Mutations in a nanobody designed against a Burkholderiaceae metal ABC transporter ATPase

The surface covered by the starting nanobody (VHH) consisted of several neighbouring strands, the side of a helix and part of the C-terminal tail, with charged side chains lying among hydrophobic ones. It belonged to a metal ABC transporter ATPase from Burkholderiaceae, and the sequence used may be just one domain of that protein.

Target sequence: MGVGMQIAYLGFAGSAALEAEAGAQLVRLDRFRALISGCHLAIEALHTGNGRRAYDVRLDLITRGNELRPVQRCVGEDAKEAMCRAFTEAERALLALQNGQGKGTAATSPALEPGPHAHH

Starting nanobody: EVQLVESGGGLVQPGGSLTLSCAASGSTISRYYMAWYRQAPGKKRELVAGINTFGVINYMDSVKGRFTISRDNAKNSVYLQMNSLRAEDTAVYYCAAIRGIDPSYDYWGQGTLVTVSS

Every structure and every effect on binding described here was computed, not measured. Residues are numbered sequentially along each chain, not by an antibody scheme.

At the centre of the modelled site, target R69 formed a salt bridge with binder D106, hydrogen-bonded to the backbone of binder G100, and lay against binder Y33, I98 and I101. Beside it, the nanobody's framework residues Y37 and L47 met target E67. Each trial introduced mutations into the template, meaning the best nanobody up to that point.

Trial 1. G100K and Y105I, both in CDR3, were predicted to impair binding severely. In the template, the G100 backbone had bonded to target R69, while Y105 had rested on target K103 and hydrogen-bonded to its backbone. The variant could not be placed reliably. Lysine may have been repelled by the arginine, and isoleucine has no hydroxyl to keep the tyrosine's bond, but the two effects were not separated.

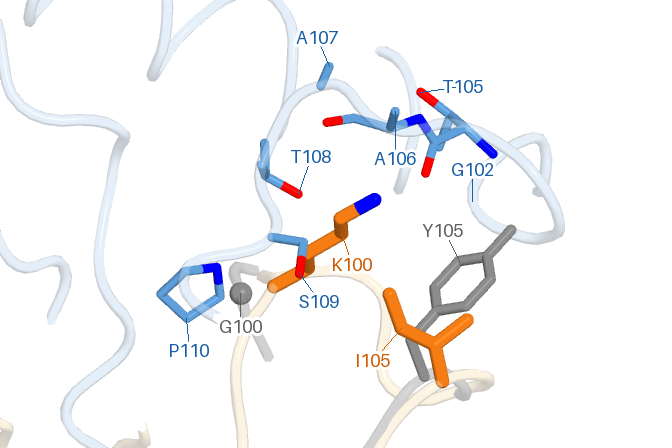
G100K and Y105I overlaid on the template's pose near target G102 and T105 to P110, with old side chains in gray, new ones in orange and target residues in blue. The close-ups each come from a single predicted structure, whose polar contacts are dashed; the discussion ignores those that don't recur across predictions.

Trial 2. With I98L and I101A in CDR3, predicted affinity fell sharply. Both isoleucines had touched target R69, and I101 had also reached target L61 and A93, between strand and helix. No dependable pose emerged. Alanine would fill much less of that hydrophobic patch, and leucine's different branching may also have mattered.

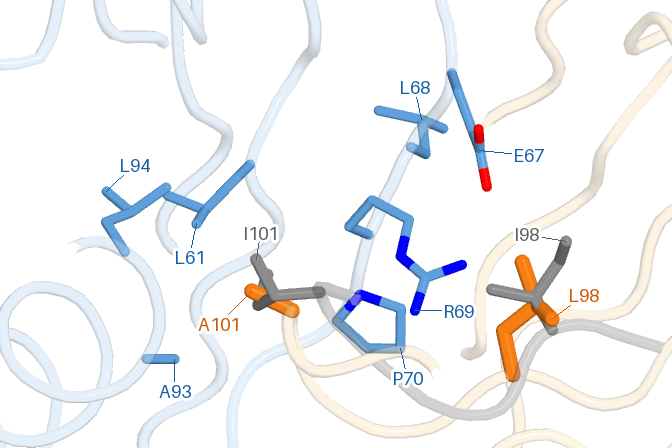
I98L and I101A with target L61, E67 to P70, A93 and L94.

Trial 3. R31D in CDR1 and R99L in CDR3 were together predicted to be neutral, and the template was kept. D31 found no stable partner to replace the R31 salt bridge with target E113. Position 99 went from grazing target A111 to grazing P70, and binder I101 left target R69 as the pose shifted. Neither of the binder's two arginines appeared essential.

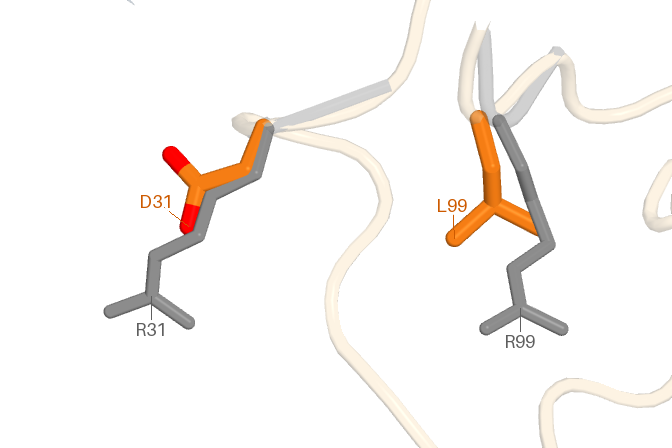
R31D and R99L with the template overlaid on the new pose and no target residue near enough to draw.

Trial 4. The CDR3 pair R99S and Y105L was predicted to be strongly deleterious. R99 had only brushed target A111, whereas Y105 had held target K103 through packing and a hydrogen bond. The new contacts were uncertain. Since position 99 had tolerated a change in trial 3, loss of the tyrosine seemed the likelier cause, though it was not isolated.

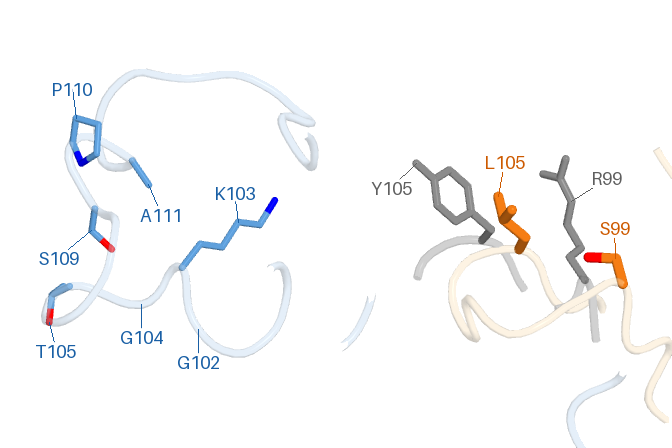
R99S and Y105L near target G102 to T105 and S109 to A111.

Trial 5. Y32R in CDR1 and D106T in CDR3 greatly lowered predicted affinity. Y32 had made no lasting contact with the target, but D106 had paired with target R69. The model could not settle on a pose. Uncharged threonine cannot preserve that salt bridge, although the added arginine may have contributed too.

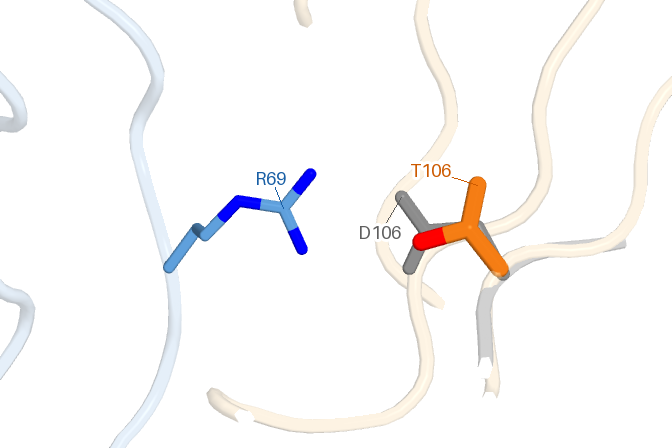
D106T overlaid on the template's pose beside target R69.

Trial 6. G100L and S104W in CDR3 were predicted to weaken binding substantially. G100 had offered its backbone to target R69, and S104 had only skimmed target K103. Where the variant sat was unclear. Both mutations added bulk, which may have disturbed the loop shape needed for the backbone bond.

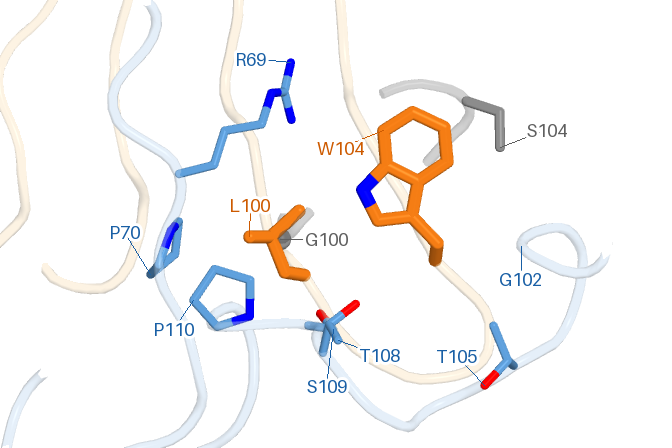
G100L and S104W overlaid on the template's pose near target R69, P70, G102, T105 and T108 to P110.

Trial 7. I98M and D106E in CDR3 left predicted affinity about the same and were not carried forward. M98 kept contact with target R69 and extended to E67, while E106 preserved the salt bridge and also lay along that arginine. In the shifted pose, binder Y33 exchanged target D60 and R69 for E67, and binder N52 and T53 gained target L68 and P70, respectively. Retaining hydrophobicity at 98 and negative charge at 106 plausibly made the pair tolerable.

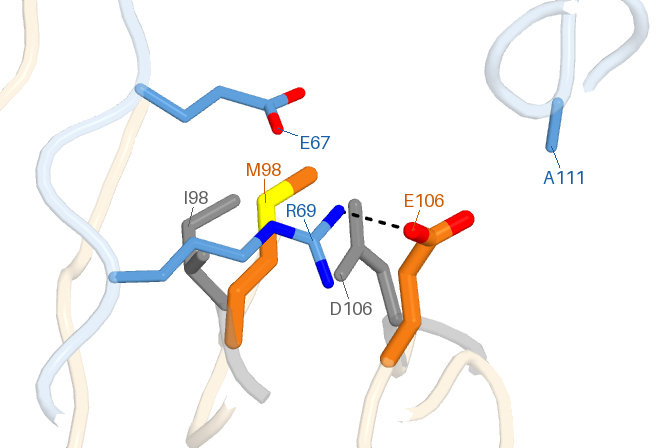
I98M and D106E near target E67, R69 and A111, with the template overlaid on the new pose.

Trial 8. For F54P in CDR2 with I101M in CDR3, the prediction was a large loss of affinity. F54 had leaned on target R58, and I101 had sat among target L61, R69 and A93. No trustworthy arrangement was found. Proline removes the aromatic face and constrains the backbone, while methionine is more flexible than isoleucine, so either could have spoiled the fit.

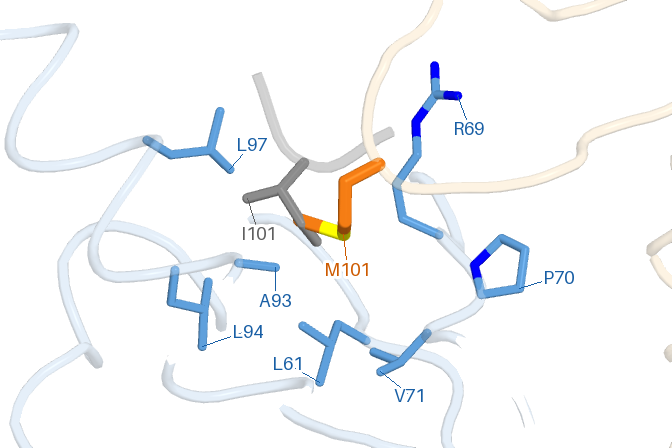
I101M among target L61, R69 to V71, A93, L94 and L97.

Trial 9. Combining Y105I and D106T in CDR3 was predicted to be highly deleterious. The original side chains had bonded to the backbone of target K103 and the charged end of target R69, and the variant's placement was unresolved. Each mutation had already appeared in an unfavorable pair, consistent with a role for these polar contacts in the starting pose.

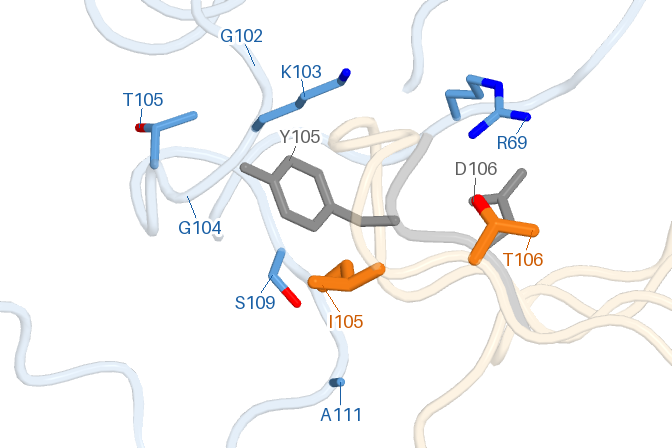
Y105I and D106T overlaid on the template's pose near target R69, G102 to T105, S109 and A111.

Trial 10. Y33D in CDR1 and N58S in CDR2 were predicted to improve binding, and this variant became the template. Y33 had hydrogen-bonded to target D60 and covered L68 to P70. D33 still touched target P70 but put a negative charge near target D60, which does not explain a gain. S58, like the asparagine, bonded to the backbone of target N66 and touched L68. The pose moved, bringing binder F54 against target L10 and A42, and binder V56 against target H40. The smaller side chains may together have let CDR2 settle onto more of the surface.

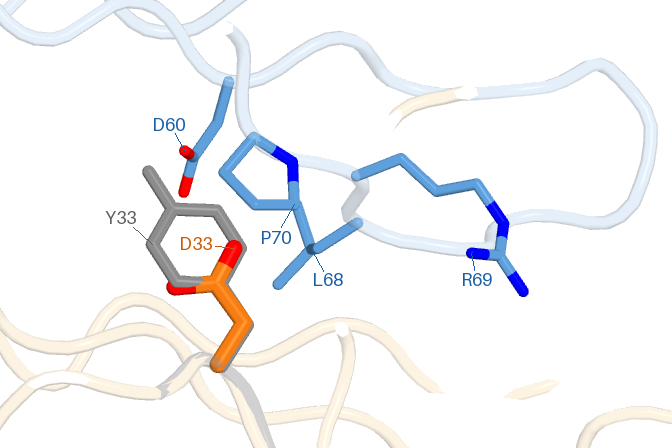
Y33D near target D60, L68, R69 and P70, with the previous template overlaid on the new pose.

Trial 11. With D33R in CDR1 and I101Y in CDR3, predicted affinity dropped steeply. D33 had been close to target D60 and P70, and I101 against target L61 and A93. Arginine might have been expected to pair with D60, but no reliable pose supported this. Either larger side chain could have been too bulky for its site.

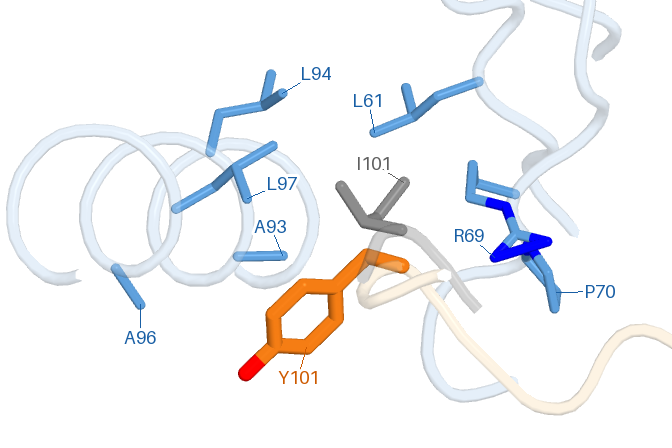
I101Y among target L61, R69, P70, A93, L94, A96 and L97.

Trial 12. The reversion D33Y, together with G100S in CDR3, was predicted to impair binding greatly. D33 had touched target P70 and the G100 backbone had bound target R69, but their replacements could not be located with confidence. Tyrosine had been accommodated in the starting design, which cast suspicion on the serine, although the ring may no longer have suited the shifted pose.

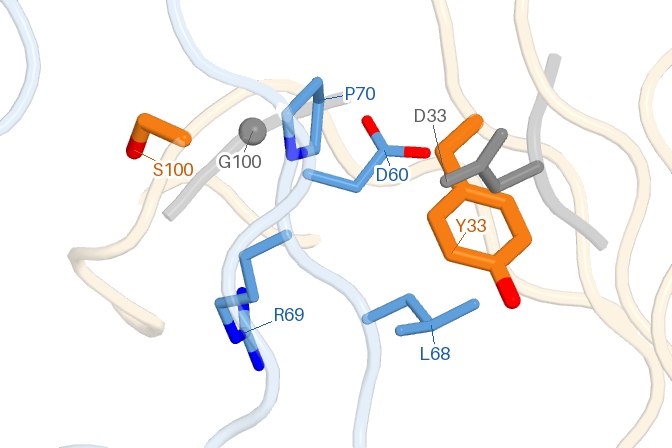
D33Y and G100S with target D60, L68, R69 and P70.

Trial 13. F54Y in CDR2 and I98Y in CDR3 caused a large fall in predicted affinity. F54 had nestled against target L10, A42 and R58, and I98 against target R69 and P70. The resulting complex was too uncertain to interpret. A hydroxyl in the partly hydrophobic site at 54, or a ring crowding the central strand at 98, could have been responsible.

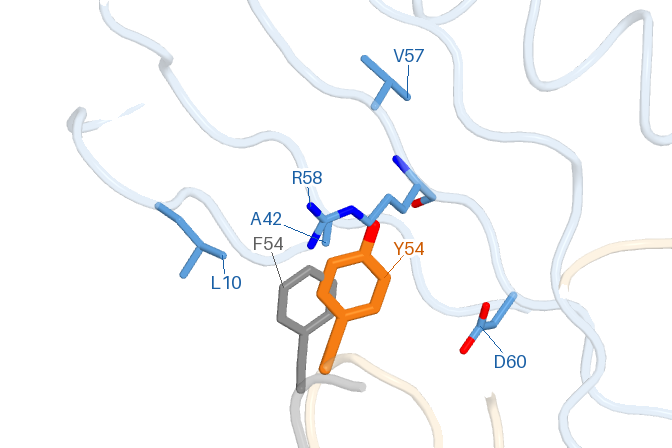
F54Y overlaid on the template's pose near target L10, A42, V57, R58 and D60.

Trial 14. D33F in CDR1 with I98D in CDR3 was predicted to be very deleterious. Both original residues had contacted target P70, and I98 had also lain against target R69. No credible pose showed the new aspartate pairing with that arginine. Lost hydrophobic contact at 98 and added bulk at 33 were both plausible causes.

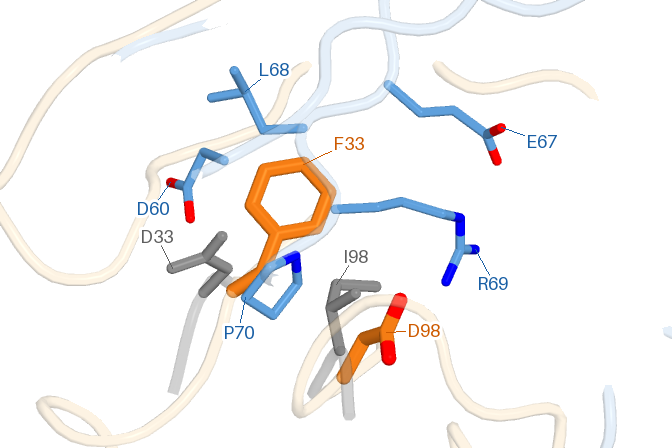
D33F and I98D overlaid on the template's pose near target D60 and E67 to P70.

Trial 15. After I51L in CDR2 and G100L in CDR3, predicted affinity was far lower. Position 51 lost only a marginal contact with target L68. L100 lacked glycine's backbone bond to target R69 and merely brushed R69, P70 and Q72. As the pose moved, binder I101 gained a backbone bond to target P70, and binder Y59 lost one to target N66. Every replacement of G100 had come in a strongly unfavorable pair, suggesting that the loop needed glycine's small size or flexibility.

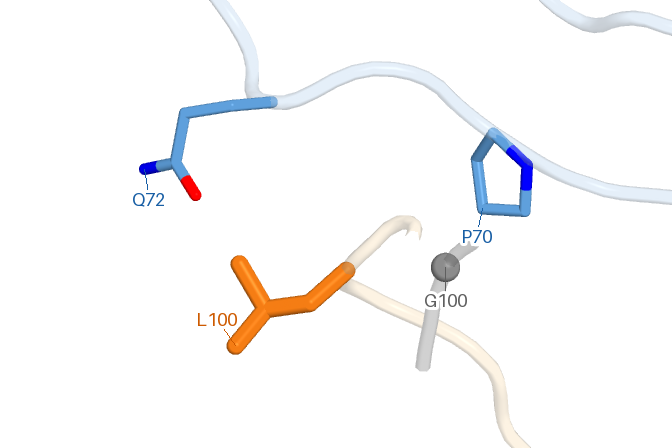
G100L beside target P70 and Q72.

Trial 16. R31M in CDR1 and Y59M in CDR2 were predicted to be beneficial, and both entered the template. R31 had by then come close to target R73, another positive charge, whereas M31 rested against that arginine. M59 only grazed target N66, losing the backbone bond made by Y59. With the shift in pose, binder Y37 gave up packing with target E67 and a hydrogen bond to R69, and binder F54 left target L10. Relief of charge repulsion may have outweighed these losses, but neither mutation was tested alone.

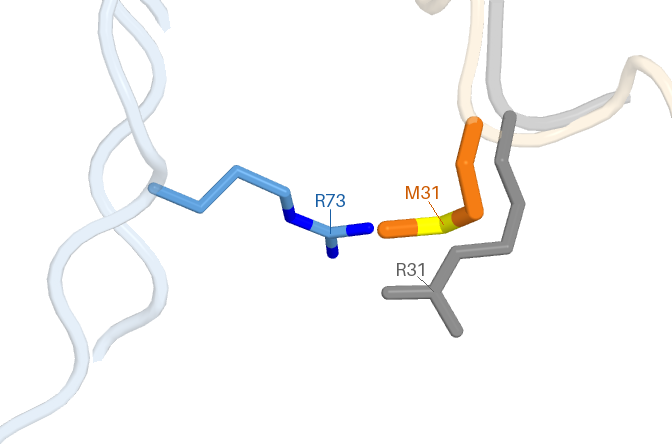
R31M beside target R73.

Trial 17. D33Y in CDR1 and V56F in CDR2 were predicted to impair binding heavily, so the template stayed unchanged. Y33 kept contact with target P70 and added L68, while F56 kept target H40 but traded L68 for Q6. In the altered pose, binder Y37 regained packing with target E67, and binder N52 parted from target D60. The two rings may have displaced CDR2, though the contacts alone did not explain so large an effect.

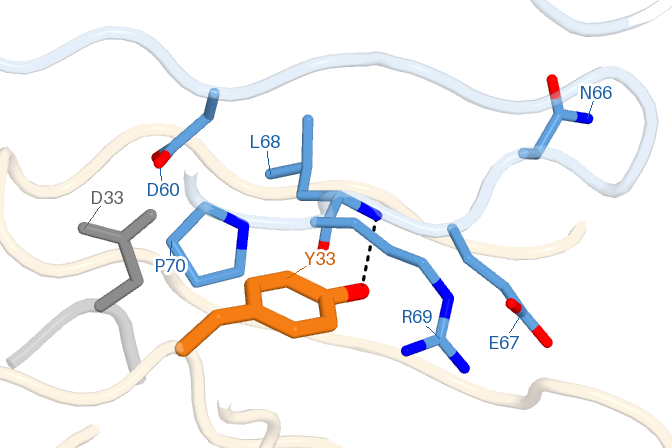
D33Y with target D60 and N66 to P70.

The best design overall came from trial 16 and carried R31M, Y33D, N58S and Y59M. It was predicted to bind far better than the starting nanobody, with moderate confidence in the modelled interface.

Final nanobody: EVQLVESGGGLVQPGGSLTLSCAASGSTISMYDMAWYRQAPGKKRELVAGINTFGVISMMDSVKGRFTISRDNAKNSVYLQMNSLRAEDTAVYYCAAIRGIDPSYDYWGQGTLVTVSS

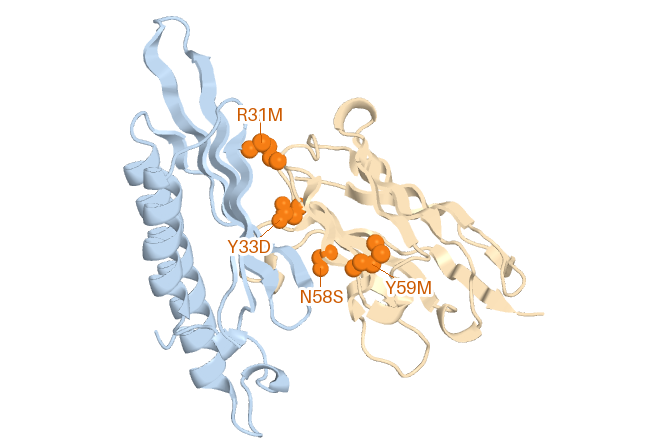
The final complex, with the target in pale blue, the nanobody in pale orange and side chains that differ from the start as orange spheres.

The predictions favored a binder centred on target N66 to P70, without the early contacts to the tail. Because mutations came in pairs, the preferences at single positions remain inferences. Around target R69, the binder did best with an aliphatic or methionine side chain at 98, glycine at 100 and an acid at 106, while its I101 filled the patch formed by target L61, A93 and L94. In CDR2, F54 and V56 provided hydrophobic cover for target H40, A42, R58 and L68, and the small polar S58 bonded to the backbone of target N66. Framework Y37 and L47 held target E67. The predictions also favored uncharged methionine at binder 31, beside target R73, and compact aspartate at binder 33, despite the nearby target D60. They disfavored pairs that replaced binder G100, I101 or F54, removed the charge at 106, put tyrosine or aspartate at 98, returned bulk to 33 or, in the starting pose, removed Y105.